# A nanobody against a group-specific protein from Bacillota

An aspartate on a helix of the target, a group-specific protein from Bacillota, sits against the CDR2 loop of our starting nanobody, the binder. All structures here are computed, and each effect comes from comparing predicted interfaces, with nothing measured.

Target: MKFYIGSGMKNSRLVQYYAGILKKNGWQQTYDWTVHVNQEVSARDICGYAEAEKQGIADSDAVILLLPAGRGSHVELGMALAWNKKIYLCTSNREDFSIENTVAFYELPQVVRLTGTADENLKRIMEG

Starting nanobody: QVQLVESGGGLVQPRGSLRLSCAASGFTFEYTDMSWYRQAPGKEREMVSTISLSGEFTNYSDSVKGRFTISRDNAKNTVYLHMNSLKPEDTAVYYCNAPGLTGGPWGQGTQVTVSS

The two are predicted to dock like this:
Amino acid sequence: MKFYIGSGMKNSRLVQYYAGILKKNGWQQTYDWTVHVNQEVSARDICGYAEAEKQGIADSDAVILLLPAGRGSHVELGMALAWNKKIYLCTSNREDFSIENTVAFYELPQVVRLTGTADENLKRIMEG
Amino acid sequence: QVQLVESGGGLVQPRGSLRLSCAASGFTFEYTDMSWYRQAPGKEREMVSTISLSGEFTNYSDSVKGRFTISRDNAKNTVYLHMNSLKPEDTAVYYCNAPGLTGGPWGQGTQVTVSS
Repeated sequence: MKFYIGSGMKNSRLVQYYAGILKKNGWQQTYDWTVHVNQEVSARDICGYAEAEKQGIADSDAVILLLPAGRGSHVELGMALAWNKKIYLCTSNREDFSIENTVAFYELPQVVRLTGTADENLKRIMEG
Repeated sequence: QVQLVESGGGLVQPRGSLRLSCAASGFTFEYTDMSWYRQAPGKEREMVSTISLSGEFTNYSDSVKGRFTISRDNAKNTVYLHMNSLKPEDTAVYYCNAPGLTGGPWGQGTQVTVSS
């Protein structure tokens, strides 16, 4: 099973935790953007990273998005929806899916919403 | 299939110089940051240097800063490590890697031996 994980840059450690557990269980990460989070970058670098992230989503079987997430992760959600990927949208704060806070696209049937701990969410992702 | 082929190693005297090359294939090299790592006998593999996909930004471990220079040629899908002022402590197998491509294979590496 090939996967891509998106989130905000402040969440890179949680992304690495999810990715580590999935890889330990035989999943293949398509691209790891967290390796360059603290590097100096140019506008050319940013564009190239966007191309690599886009390719990582295209190559994946499953897209995992960790909330809280920024504007880039919502673009990634849109690509995952359009390409008919398996989508797991994870949070430790179930208020993210309340009527007051949800986003219409979170509620599509293609999106699996997970509100547990990281380990609970990972167990559900690996079970299918 | 991602392939990384390191070359340019050899036996060199202290204060000598070497240029390592890494030929890359099987991925879009121009969208990929590249790194050099090394592993001495009995030690863990350690980062030596990184270069951004544009080549505009580089980083070095403290042990090699000022002596080694990383560069890349995106037209040739090749990353280089220019090694100057070599010391016996630099003796290791040197590997290139694409850190963002997790699960990509390590190459065979190239042996650098600095005589004491």

Numbering runs sequentially along each chain, without an antibody scheme. Substitutions are always in the binder, and each design is made from, and compared with, the running best.

## CDR3 and CDR2

Binder T102 lies against target Q29 and D32 and hydrogen-bonds to the Q29 backbone. Does T102S weaken binding? No, it is predicted to strengthen it, and S102 is carried forward. Serine leaves D32 and bonds to target K23 and Q29, perhaps because its hydroxyl turns more freely without the methyl group.

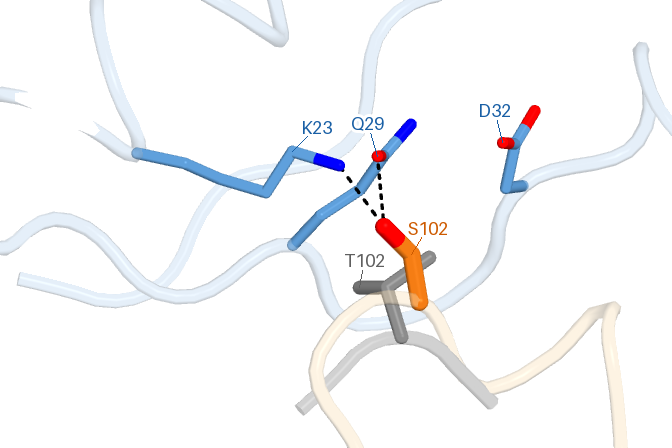
T102S beside target K23, Q29 and D32, with the old side chain gray, the new one orange and target residues blue. These views use one predicted model apiece and draw its polar contacts as dashes; the text goes by what most predictions agree on, which may be fewer bonds.

Binder S54 rests on target R44 and bonds to D45 through both backbone and side chain. How does affinity change with S54N? Predicted affinity falls sharply, and no reliable binding pose emerges. The fit against D45 probably leaves little room for more than a serine.

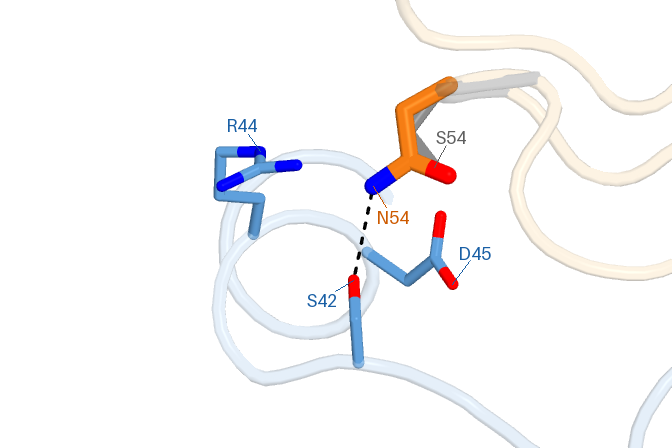
S54N with target S42, R44 and D45.

## Across the three loops

Binder Y31 touches target E51, binder D33 bonds to target Q39 and Y49, and binder F57 covers target E40, V41 and S42. What does Y31L/D33N/F57I do to the interaction? It loosens it in the model. L31 adds target G48 and N33 adds H36, but I57 loses V41, and binder P99 leaves target V35. Lost packing may outweigh the gains, though no single substitution can be blamed.

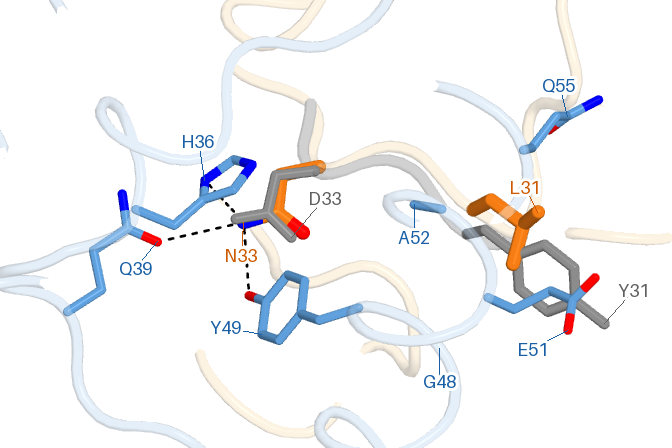
D33N and Y31L with target H36, Q39, G48, Y49, E51, A52 and Q55.

Binder G103 has no lasting contact with the target. Does G103N hurt binding? No, it is predicted to be essentially neutral, and is not kept. Asparagine reaches target Q28 and bonds to the Q29 backbone, contacts that apparently add little.

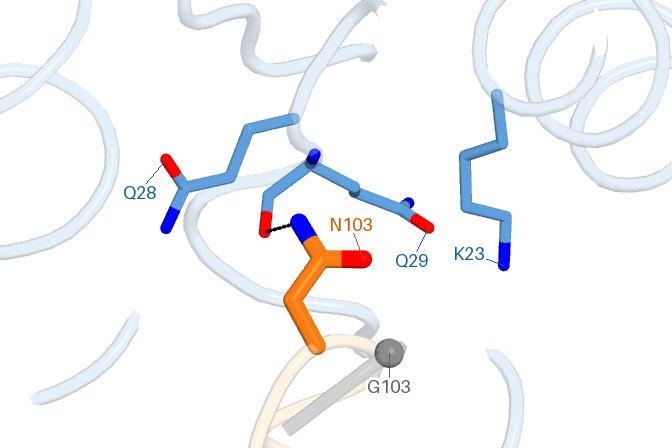
G103N with target K23, Q28 and Q29.

Binder E56 bonds to target S42 and forms a salt bridge with R44. With E56D, does binding go up, down or stay flat? The prediction is flat, so E56 stays. Aspartate keeps both interactions, though its charge lies near target D45. Either acid seems to serve.

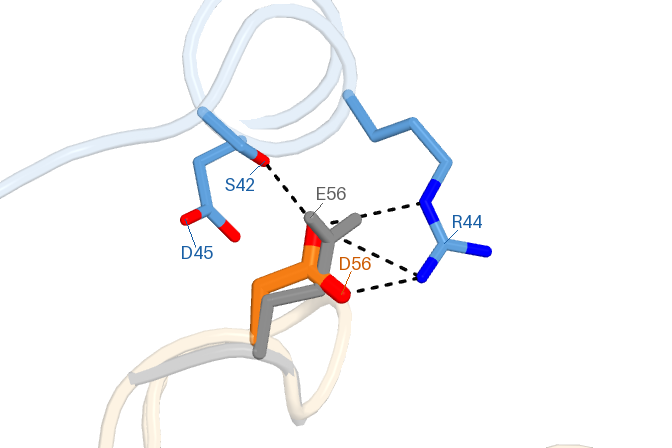
E56D with target S42, R44 and D45.

## CDR1 and its neighbours

Binder D33 rests on target Y49 and bonds to it and to Q39. How does D33K affect the bound state? The modelled complex is severely destabilised, with no dependable pose. Lysine is longer, reverses the charge and cannot accept hydrogen bonds, any of which could matter.

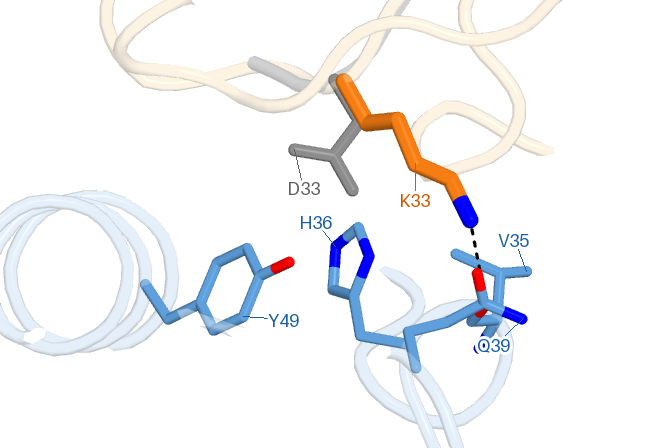
D33K with target V35, H36, Q39 and Y49.

From that same aspartate, bonded to target Q39 and Y49, does D33F weaken binding? Yes, greatly, by prediction, and again the model cannot place the binder with confidence. Since an uncharged ring fares as poorly as lysine, this spot probably needs a short, polar side chain.

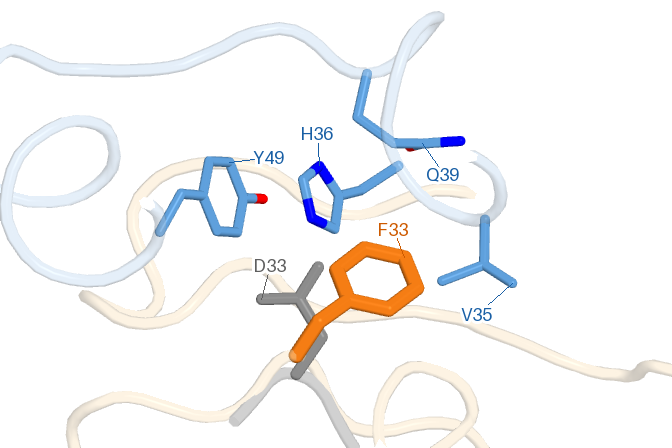
D33F with target V35, H36, Q39 and Y49.

Binder Y31 touches target E51, while binder L53 lies across target D45, G48 and Y49. What happens to affinity with Y31R/L53T? Predicted affinity drops steeply. Arginine beside E51 might sound attractive, but no convincing pose remains to inspect, and the two substitutions cannot be separated.

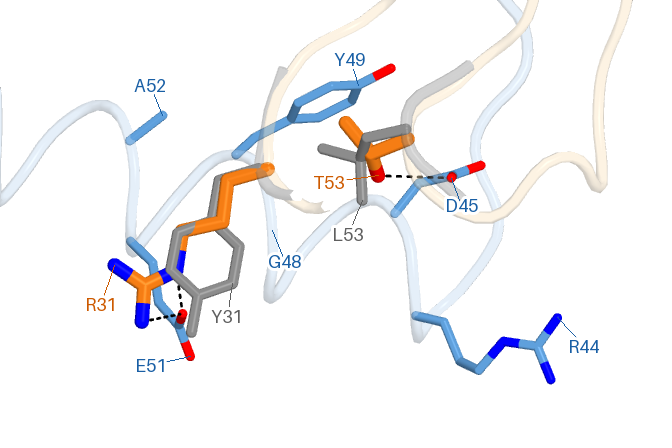
L53T and Y31R with target R44, D45, G48, Y49, E51 and A52.

Binder T32 and G103 make no steady contact, and E56 holds target S42 and R44. What does T32Y/E56D/G103N do to the interaction? It tightens it in the model, and all three are carried forward. Y32 meets the target's Y31, while the binder's own Y31 bonds to that residue through the backbone and reaches target Q55. D56 keeps its partners, N103 makes no steady contact, and some CDR3 hydrogen bonds disappear. Because E56D and G103N were each neutral alone, the new ring is the likeliest contributor, though it is never tested by itself.

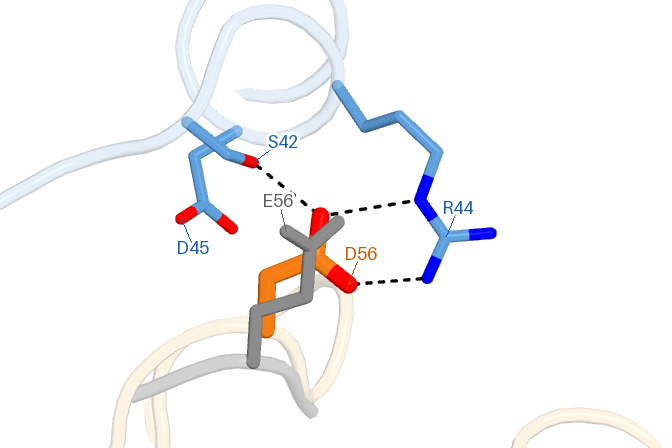
E56D with target S42, R44 and D45.

## Both ends of the interface

Binder Y32 now touches target Y31, D56 holds target S42 and R44, and S102 touches target Q29. Does Y32T/D56L/S102T hurt binding? Yes, predicted binding suffers badly. T32 loses contact, and L56 only grazes S42, with no salt bridge. T102 regains its original contacts. Losing the ring and the charge together is a plausible cause.

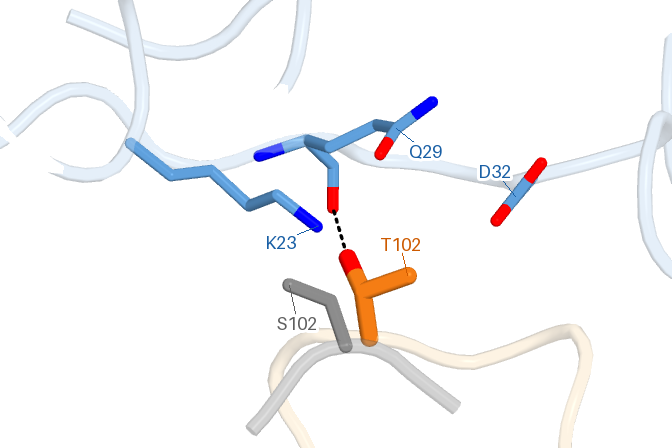
S102T with target K23, Q29 and D32.

Binder S52 bonds to target D45, D56 pairs with target R44, and F57 covers target E40 to S42. Does S52Q/D56G/F57Y send binding up, down or neither? Far down, the model says. Q52 bonds to target E40 and S42 instead of D45, G56 offers D45 a backbone bond, and Y57 packs as before. The new bonds apparently cannot replace the serine's bond and the salt bridge, though the blame cannot be divided.

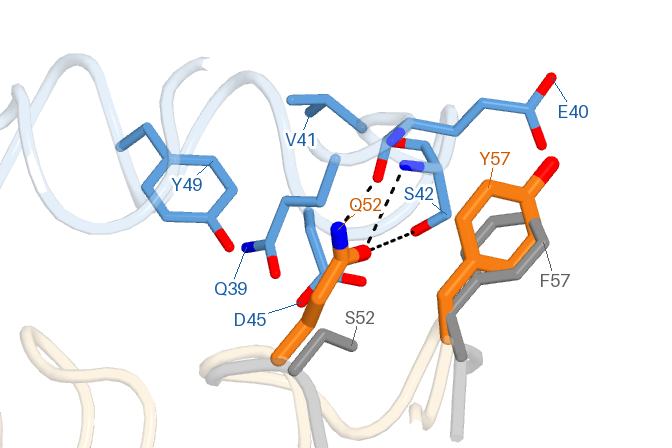
F57Y and S52Q with target Q39, E40, V41, S42, D45 and Y49.

Binder L53 lies on target D45, G48 and Y49, F57 on target E40 to S42, and G100 just brushes target D32 and V35. How does the bound state respond to L53T/F57L/G100Y? It is strongly destabilised in the prediction, leaving no trustworthy pose. Threonine at 53 has now appeared in two large losses, but never alone, and a tyrosine replacing glycine could also crowd the target.

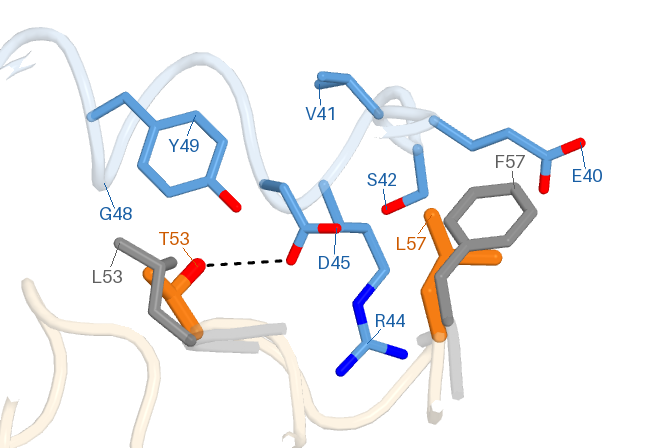
F57L and L53T with target E40, V41, S42, R44, D45, G48 and Y49.

Binder L53 still spans target D45, G48 and Y49, and binder G104 has no steady partner. Does L53P/G104A weaken binding? No, predicted binding strengthens, and both substitutions are kept. P53 retains D45 and Y49, while A104 stays clear of the target. Binder Y31 shifts from target Y31 and Q55 toward G48, Y32 reaches target A52, and G100 regains a backbone bond with target D32. Proline may stiffen CDR2 in a useful shape, but its effect is not isolated.

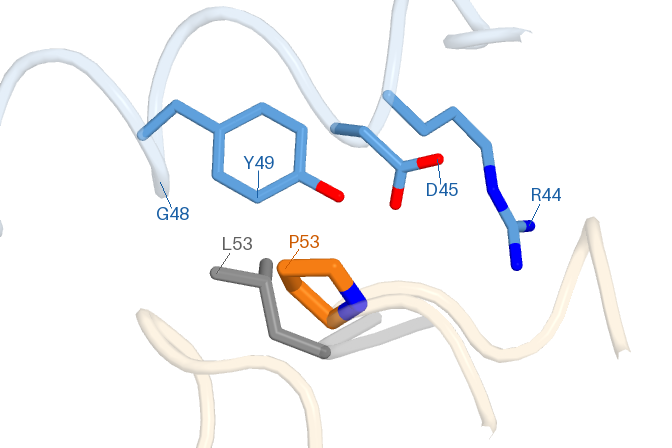
L53P with target R44, D45, G48 and Y49.

## Around the target's Y49 helix and Q29 loop

Binder F57 lies over target E40, V41 and S42. How does affinity change with F57R? Predicted affinity rises, and R57 joins the running best. Arginine turns to rest on target Q39 and bond to Y49, while binder N59 takes over from D33 in bonding to Q39. A long hydrogen-bond donor seems to suit these polar partners better than a ring suited the loop.

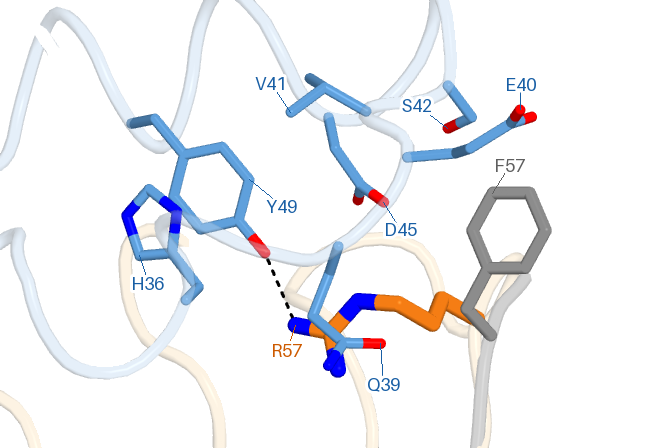
F57R with target H36, Q39, E40, V41, S42, D45 and Y49.

Binder Y31 lies against target G48, E51 and A52. What does Y31G do to the interaction? It loosens it greatly in the model. Glycine only skims the surface and loses E51. The small G48 and A52 leave a shallow patch on the helix, which a broad ring probably covers well.

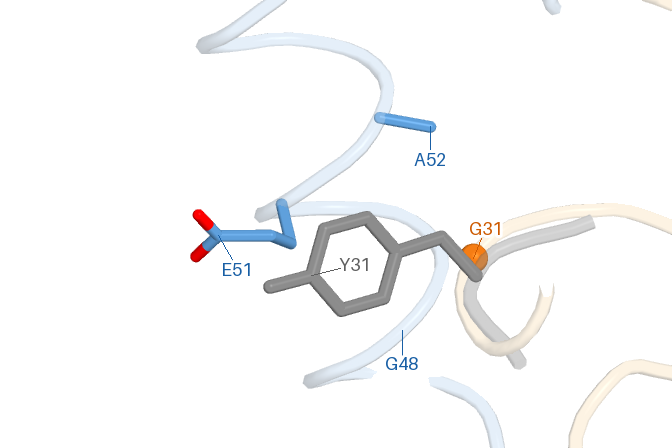
Y31G with target G48, E51 and A52.

In the running best, binder N103 touches target Q28 and bonds to the Q29 backbone. Does N103A hurt binding? No, the computed effect is essentially neutral, and N103 stays. Alanine keeps Q28 and drops the bond, again suggesting that this bond matters little.

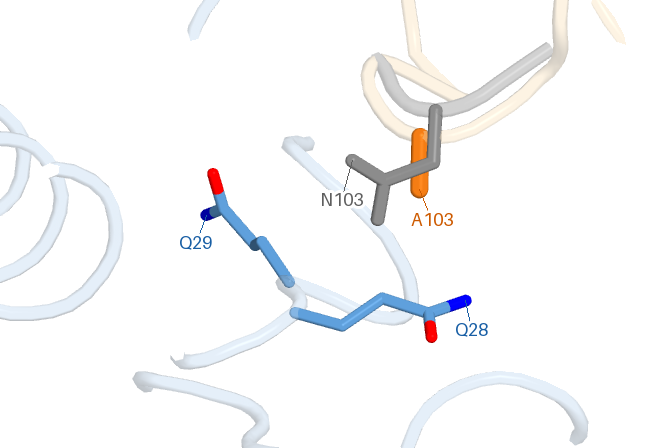
N103A with target Q28 and Q29.

Binder S54 rests on target R44 and bonds to D45, P99 touches target V35, and L101 brushes target T30 and Y31. With S54Y/P99L/L101R, is binding up, down or flat? Sharply down, by prediction. Y54 keeps R44 but loses its bonds to D45, while L99 still touches V35 and R101 hardly engages. Given S54N, position 54 is the main suspect, although the others may contribute.

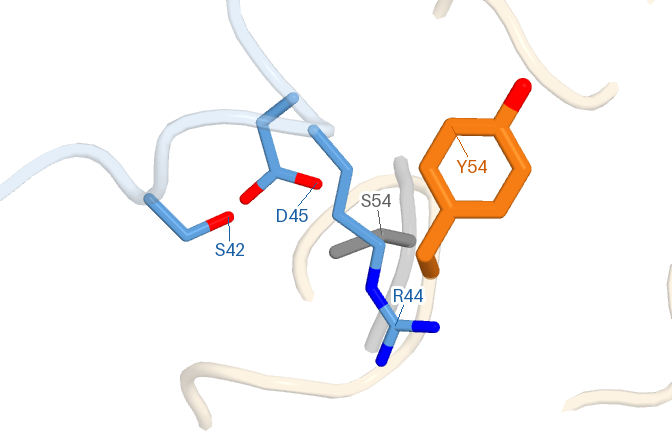
S54Y with target S42, R44 and D45.

## What the target wants

The best design overall carries T32Y/L53P/E56D/F57R/T102S/G103N/G104A. It has a confidently modelled interface and is predicted to bind far better than the start.

Final nanobody: QVQLVESGGGLVQPRGSLRLSCAASGFTFEYYDMSWYRQAPGKEREMVSTISPSGDRTNYSDSVKGRFTISRDNAKNTVYLHMNSLKPEDTAVYYCNAPGLSNAPWGQGTQVTVSS

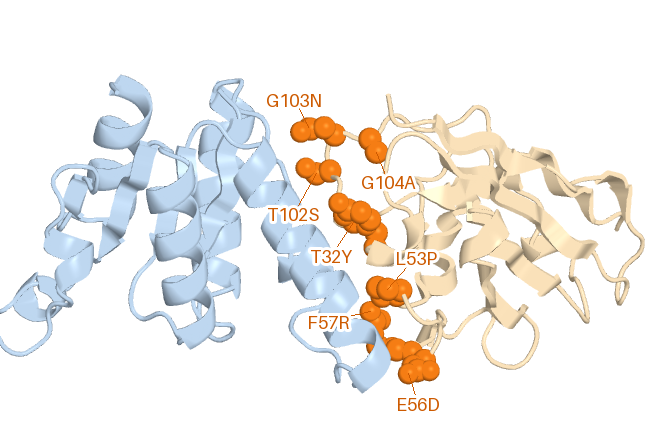
The final complex, with the target pale blue, the binder pale orange and side chains that differ from the start as orange spheres.

The predictions favor small hydroxyl side chains against target D45, at binder position 54 and, less certainly, 52. They favor aspartate at 33 and arginine at 57 around target Y49 and Q39, and either acid at 56 facing target R44. Tyrosine suits position 31, over target G48, E51 and A52. Tyrosine at 32 and proline at 53 also look useful, though both arrive with other substitutions. In CDR3, serine is preferred to threonine at 102, while 103 is tolerant.

The predictions argue against enlarging binder S54, putting lysine or phenylalanine at 33, or stripping the side chain from 31. More tentatively, they discourage threonine at 53 and removing the charge at 56.